The surface this binder covers is a face of beta strands on a DUF2249 domain-containing protein from a Flavobacteriales bacterium. Aromatic and other nonpolar side chains make up much of it, with charged residues nearby and the N-terminal loop alongside. The binder is a 72-residue minibinder. Every structure and every effect on binding described here comes from computation, not experiment.

Target sequence: MALAFKRVDIRGLSSKLATEKLVSSLNNRKKDEPLWLIDDKEPLDCYAYLIQENYLFETFIMSSREYRVFVGWSYN

Starting binder sequence: MIVRFFIVRVNTGESDMLEVEVDDLEEALAEVANEILEELEEVGGTVWLMVEVEDEETGEVEEFLYRFSVDR

Computed backbone of the complex, before any changes:
Amino acid sequence: MALAFKRVDIRGLSSKLATEKLVSSLNNRKKDEPLWLIDDKEPLDCYAYLIQENYLFETFIMSSREYRVFVGWSYN
Amino acid sequence: MIVRFFIVRVNTGESDMLEVEVDDLEEALAEVANEILEELEEVGGTVWLMVEVEDEETGEVEEFLYRFSVDR
Repeated sequence: MALAFKRVDIRGLSSKLATEKLVSSLNNRKKDEPLWLIDDKEPLDCYAYLIQENYLFETFIMSSREYRVFVGWSYN
Repeated sequence: MIVRFFIVRVNTGESDMLEVEVDDLEEALAEVANEILEELEEVGGTVWLMVEVEDEETGEVEEFLYRFSVDR
């Protein structure tokens, strides 16, 4: 079964705004809908939120300037 | 076309990425899916397969998500 991906592009955003955009996107997504978090660096503040809320996530480093984070759903 | 496969193994936490240039998406997808299913039949578990298909001329991207599960 194929599902549509949602993309959350945080390139160029401050850590605070990037995290706020991620949180908003996670709160507005459909249940079980994964998303891509896209940044040009490693989004450490976003990781802190994902760990805190017990989300499954995996980072794929496409290049030194392209990080894609798969974000699944929270196990909470 | 350029096709990227992102593989996330939920049970082990292992991930892989493959990038290939192909003419036939269905053939490339079937090959990767069969490898995932063979692995799951041996050990069980859940694997997410994320697929990105890029049109080399336009740069437009289509995305697909698959979930494979075998209970053992």

In the starting model, binder F6, V8, M17, W48 and M50 lie against a patch that includes target W36, F60, M62 and F70. Binder E52 and E63 form salt bridges with target arginines, and the binder's fourth strand runs beside the target's N-terminal loop. All mutations are in the binder, and each mutant is built on the best design so far.

Together, E14->R, M17->V and F64->V are predicted to improve affinity greatly. On the second strand, V17 keeps methionine's contact with target M62, while on the fourth, V64 keeps phenylalanine's contact with target A2. Position 14 has no lasting target contact either way. Elsewhere, binder E52 gains a hydrogen bond to target W36, and binder M50 leaves target F70. Valine's preference for strands may help, but no single mutation can be credited. All three are carried forward.

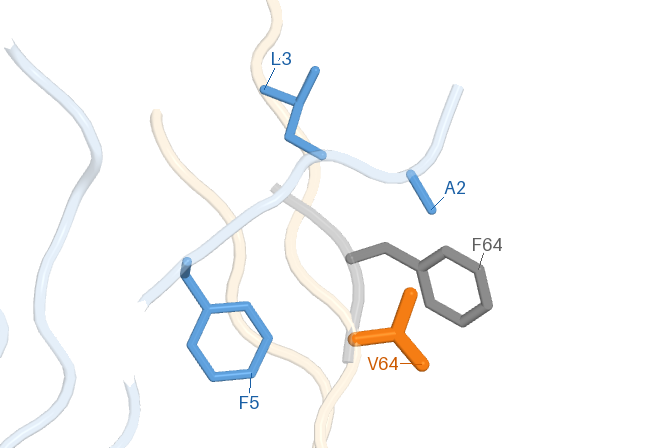
F64->V near target A2, L3 and F5, with the old side chain gray, the new one orange and target residues blue. Each close-up shows one of several predicted models, with close polar atoms joined by dashes; the text counts only contacts that most of the models share.

The mutant with T12->S, V17->E and V64->F falls far short of the best design so far in predicted binding. Loop position 12 stays off the target, and position 64 still meets target A2. Position 17 shifts from target M62 to F60. Placing a carboxylate against that nonpolar ring could be costly, though the other mutations may share the blame. The set is dropped.

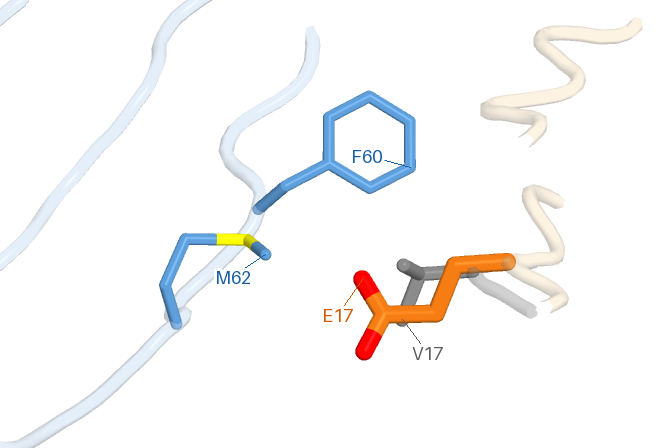
V17->E beside target F60 and M62.

Y66->R yields a much looser predicted binder. The tyrosine, on the fourth strand, rests against target M1 and A2, whereas the arginine mutant cannot be placed reliably on the target. A flat ring probably suits these nonpolar neighbors better than a flexible, charged chain, and Y66 stays.

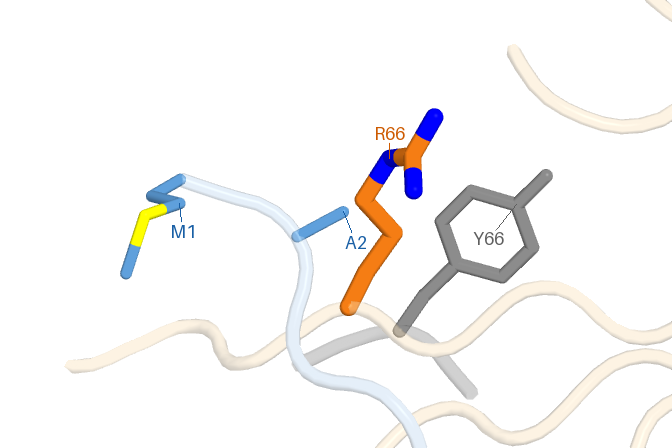
Y66->R beside target M1 and A2.

With E52->L, modelled association is strongly disfavored relative to the best design so far. From the third strand, the glutamate hydrogen-bonds to target W36 and lies along target R68, forming a salt bridge. Leucine can make neither polar interaction, which may explain why no dependable complex emerges. The glutamate is retained.

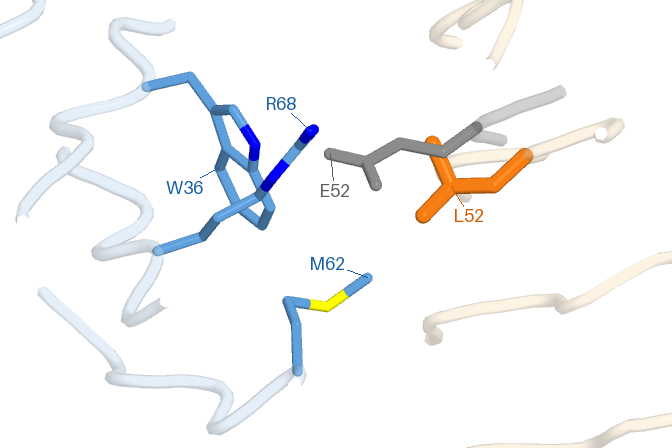
E52->L among target W36, M62 and R68.

For E52->D, predicted binding deteriorates, though less severely than with leucine. Aspartate keeps the salt bridge to target R68 but loses the packing against it and the hydrogen bond to target W36. Charge seems to do only part of the job, with glutamate's extra methylene supplying useful reach. E52 again stays.

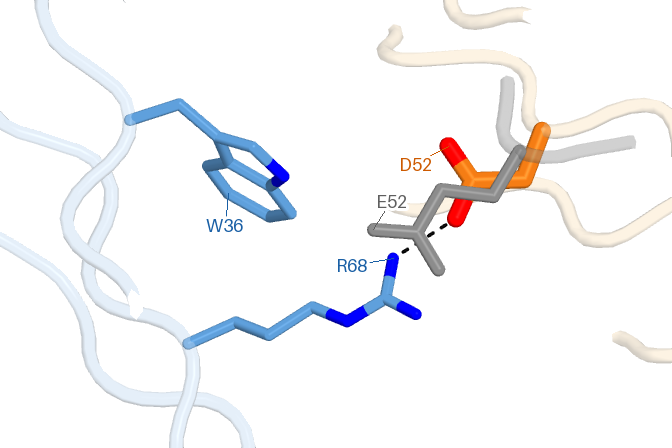
E52->D with target W36 and R68.

Versus the best design so far, the mutant with F6->M, S15->V and E63->A is expected to be much the weaker binder. Beforehand, binder F6 sits among target W36, F60, M62 and R68, and binder S15 touches target F60. Binder E63 contacts target F5, hydrogen-bonds to W36 and pairs with R7. The mutant's placement is uncertain. Losing a ring and a charge is a plausible cause, but the effects cannot be separated, and nothing is kept.

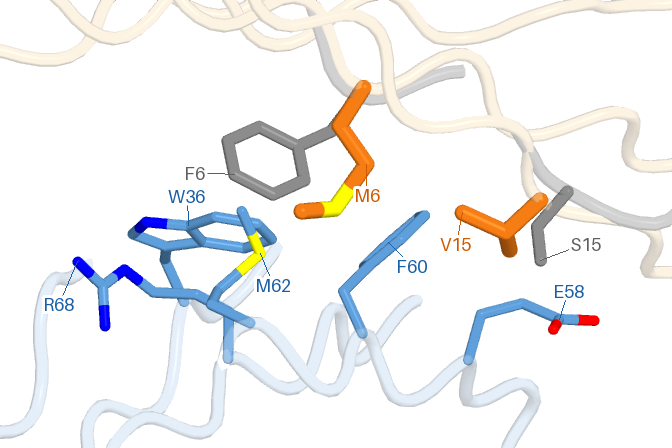
F6->M and S15->V, laid onto the earlier design's pose, with target W36, E58, F60, M62 and R68.

F6->Y improves predicted affinity. This first-strand ring still contacts target W36, F60, M62 and R68, so its own contacts do not explain the gain. Nearby, binder R4 now leans on target M62 and forms a salt bridge with target E66. That may outweigh a new close approach between the like charges of binder E52 and target E66. Y6 is carried forward.

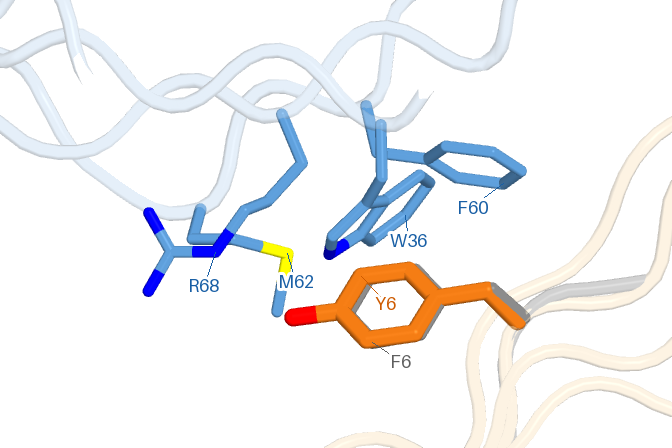
F6->Y among target W36, F60, M62 and R68.

The pair G13->V and M50->V is computed to underperform the best design so far by a wide margin. Binder G13 only grazes target E58, while M50, on the third strand, presses against target F5 and W36. The mutant has no trustworthy bound arrangement. Valine may be too short to reach those rings, or replacing glycine may strain the backbone. Neither mutation is kept.

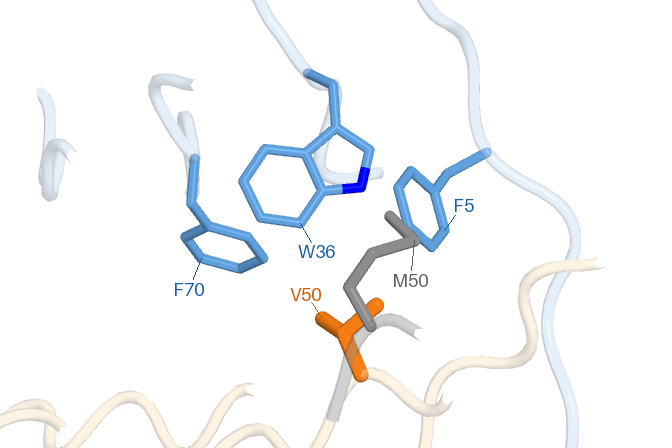
M50->V near target F5, W36 and F70.

Applying V8->Y, S15->Q and Y66->F gives a far looser binder in the prediction. Binder V8 fits against target E58, F60 and F70, binder S15 also meets F60, and binder Y66 covers target M1 and A2. The new contacts cannot be read with confidence. Larger side chains might crowd target F60, although the lost hydroxyl at position 66 could matter too. The set is discarded.

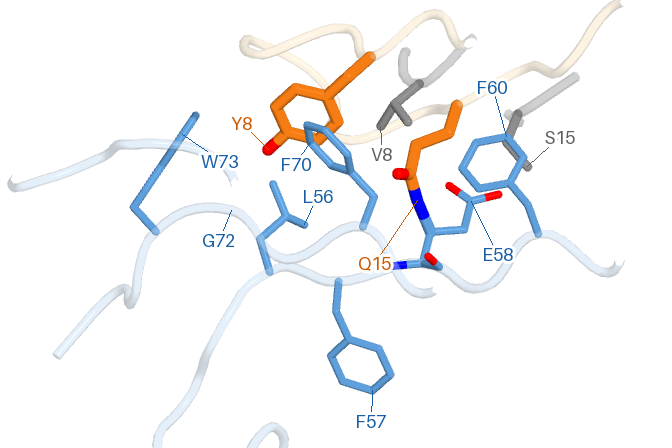
V8->Y and S15->Q near target L56, E58, F60, F70 and W73.

For the binder carrying R4->Q, S15->A and E52->K, predicted association is heavily disfavored. These mutations remove the charge that pairs with target E66, trim a side chain touching target F60, and put a positive charge where glutamate paired with target R68. No clear binding mode remains. Spoiled charge pairing is a reasonable inference, without singling out one mutation, and none is carried forward.

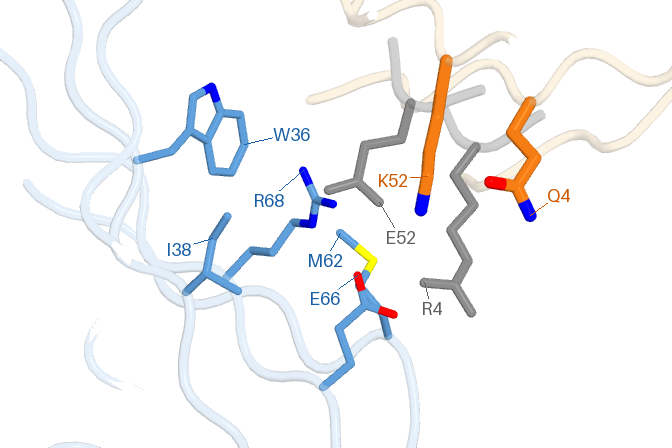
E52->K and R4->Q with target W36, I38, M62, E66 and R68.

With R4->H and Y66->I, computed binding deteriorates sharply. Histidine is shorter than arginine and mostly neutral, so it is unlikely to reproduce the contact with target M62 and the salt bridge to E66. Isoleucine removes the ring that lies on target M1 and A2. Either could be responsible, as the modelled complex is too uncertain to interpret. R4 and Y66 remain.

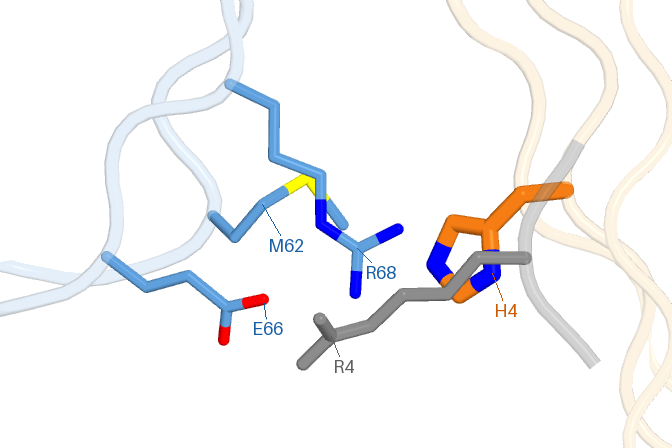
R4->H near target M62, E66 and R68.

The mutant with Y6->F and E38->P is predicted to bind about as well as the best design so far. Phenylalanine meets the same target residues as tyrosine, and position 38, in the binder's helix, has no lasting target contact before or after. Proline usually disturbs helices, and tyrosine was favored earlier, so the contacts leave this tie unexplained. The pair is not adopted.

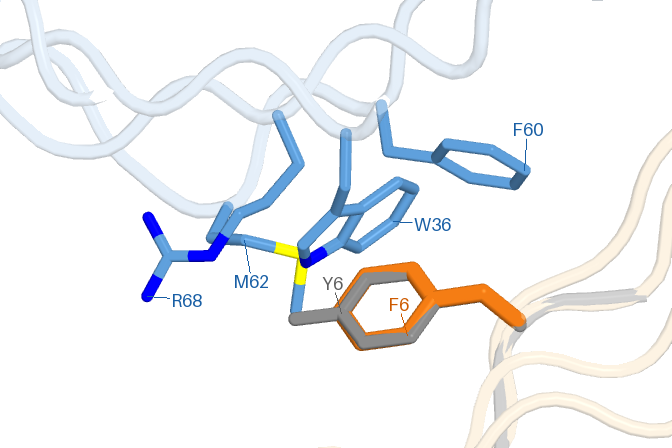
Y6->F among target W36, F60, M62 and R68.

V8->T with R67->E greatly weakens predicted affinity. Threonine retains target F70 but loses valine's contacts with target E58 and F60. On the fourth strand, R67 only brushes target L3, whereas E67 settles against it and adds a backbone hydrogen bond to target M1. A hydroxyl at position 8 may suit the aromatic patch poorly, though the charge reversal could also contribute. Despite its added contacts, this mutant is set aside.

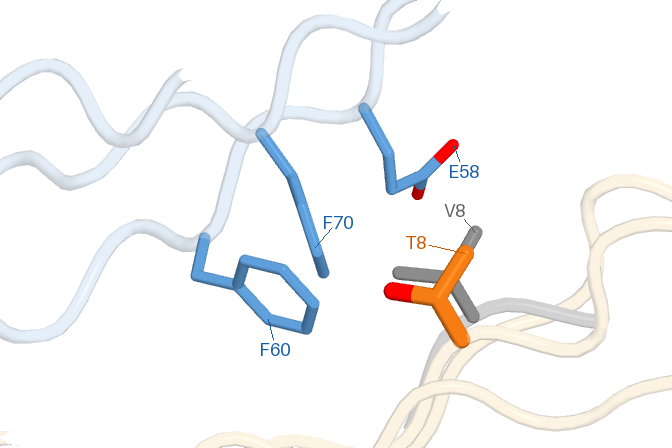
V8->T beside target E58, F60 and F70.

The combination of Y6->F and W48->M outperforms the best design so far in predicted binding. Position 6 keeps its partners. On the third strand, W48 touches target L3, P34 and F70, while M48 touches only F70, and binder L65 now rests on target L3. This mutant differs from the design that F6->Y displaced only at position 48, which points to methionine as the useful change. Perhaps its slimmer, flexible chain lets neighbors settle. Both mutations are carried forward.

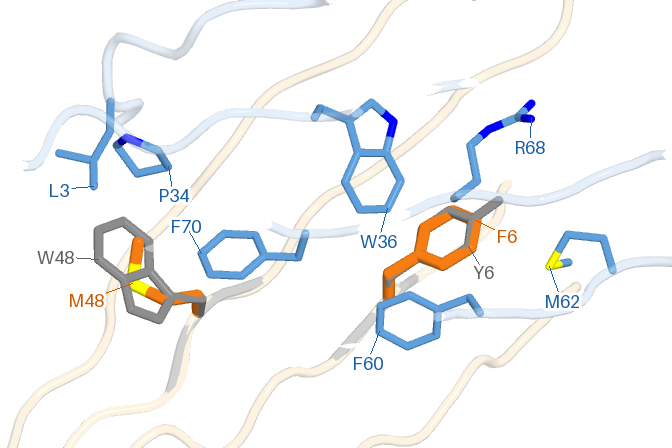
Y6->F and W48->M with target L3, P34, W36, F60, M62, R68 and F70.

L65->A is expected to yield a much looser binder. Alanine preserves the backbone hydrogen bond to target L3 and a contact with F5, but loses leucine's packing against target L3 and P34. Binder R4 also disengages from target M62 and E66. Backbone pairing here apparently needs the support of a substantial nonpolar side chain, and L65 stays.

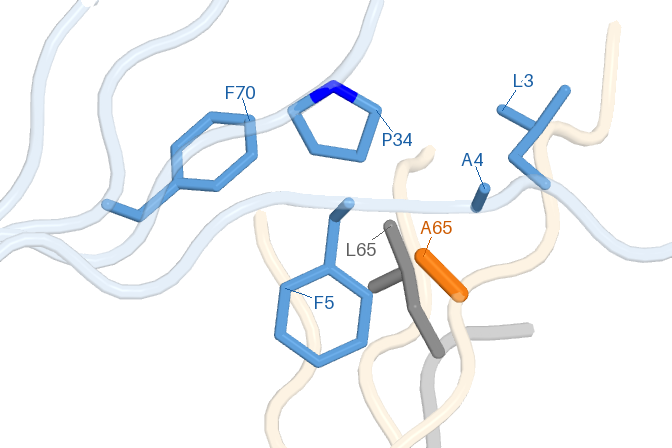
L65->A near target L3, A4, F5, P34 and F70.

With M50->W, modelled association is strongly disfavored. Methionine lies against target F5 and W36, while the tryptophan mutant finds no convincing position on the target. Its rigid double ring is probably too bulky for a space that a flexible chain can fill. M50 is retained.

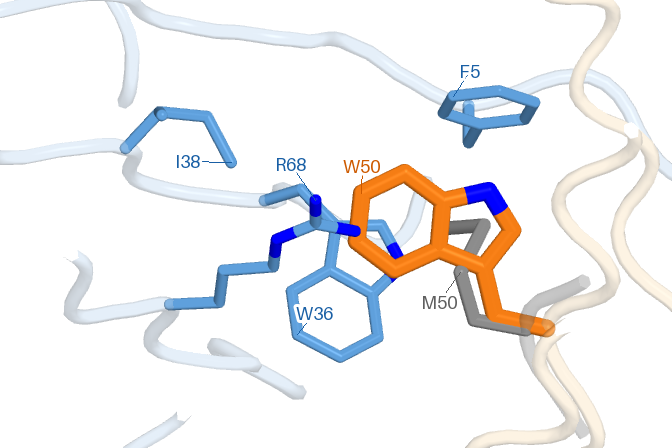
M50->W among target F5, W36, I38 and R68.

The best design overall carries E14->R, M17->V, W48->M and F64->V, with position 6 back at its original phenylalanine. It is predicted to bind far better than the starting design, and its interface is modelled with confidence.

Final binder sequence: MIVRFFIVRVNTGRSDVLEVEVDDLEEALAEVANEILEELEEVGGTVMLMVEVEDEETGEVEEVLYRFSVDR

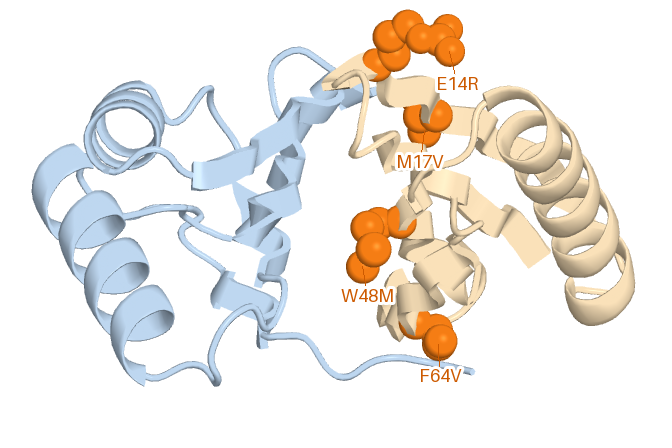
The final complex, with the target pale blue, the binder pale orange and side chains that differ from the start as orange spheres.

Against this target, the predictions favor nonpolar side chains sized to fit the aromatic face. Binder position 6 takes a ring against target W36, F60 and M62, with tyrosine ahead of phenylalanine in the direct comparison. Methionine is preferred to tryptophan at position 48, facing target F70, and at position 50, facing target F5 and W36. Compact V8, S15 and V17 cover target F60, although the evidence for them comes only from combined mutations.

Around that core, the predictions favor complementary charge: a full-length glutamate at binder position 52 for target R68 and W36 and, less directly tested, binder E63 for target R7 and binder R4 for target E66. Along the target's N-terminal loop, they favor binder L65 for both backbone pairing and packing, and binder Y66 over target M1 and A2. The clearest things to avoid are shortening or neutralizing E52, trimming L65 to alanine, putting tryptophan at position 50 and putting arginine at position 66.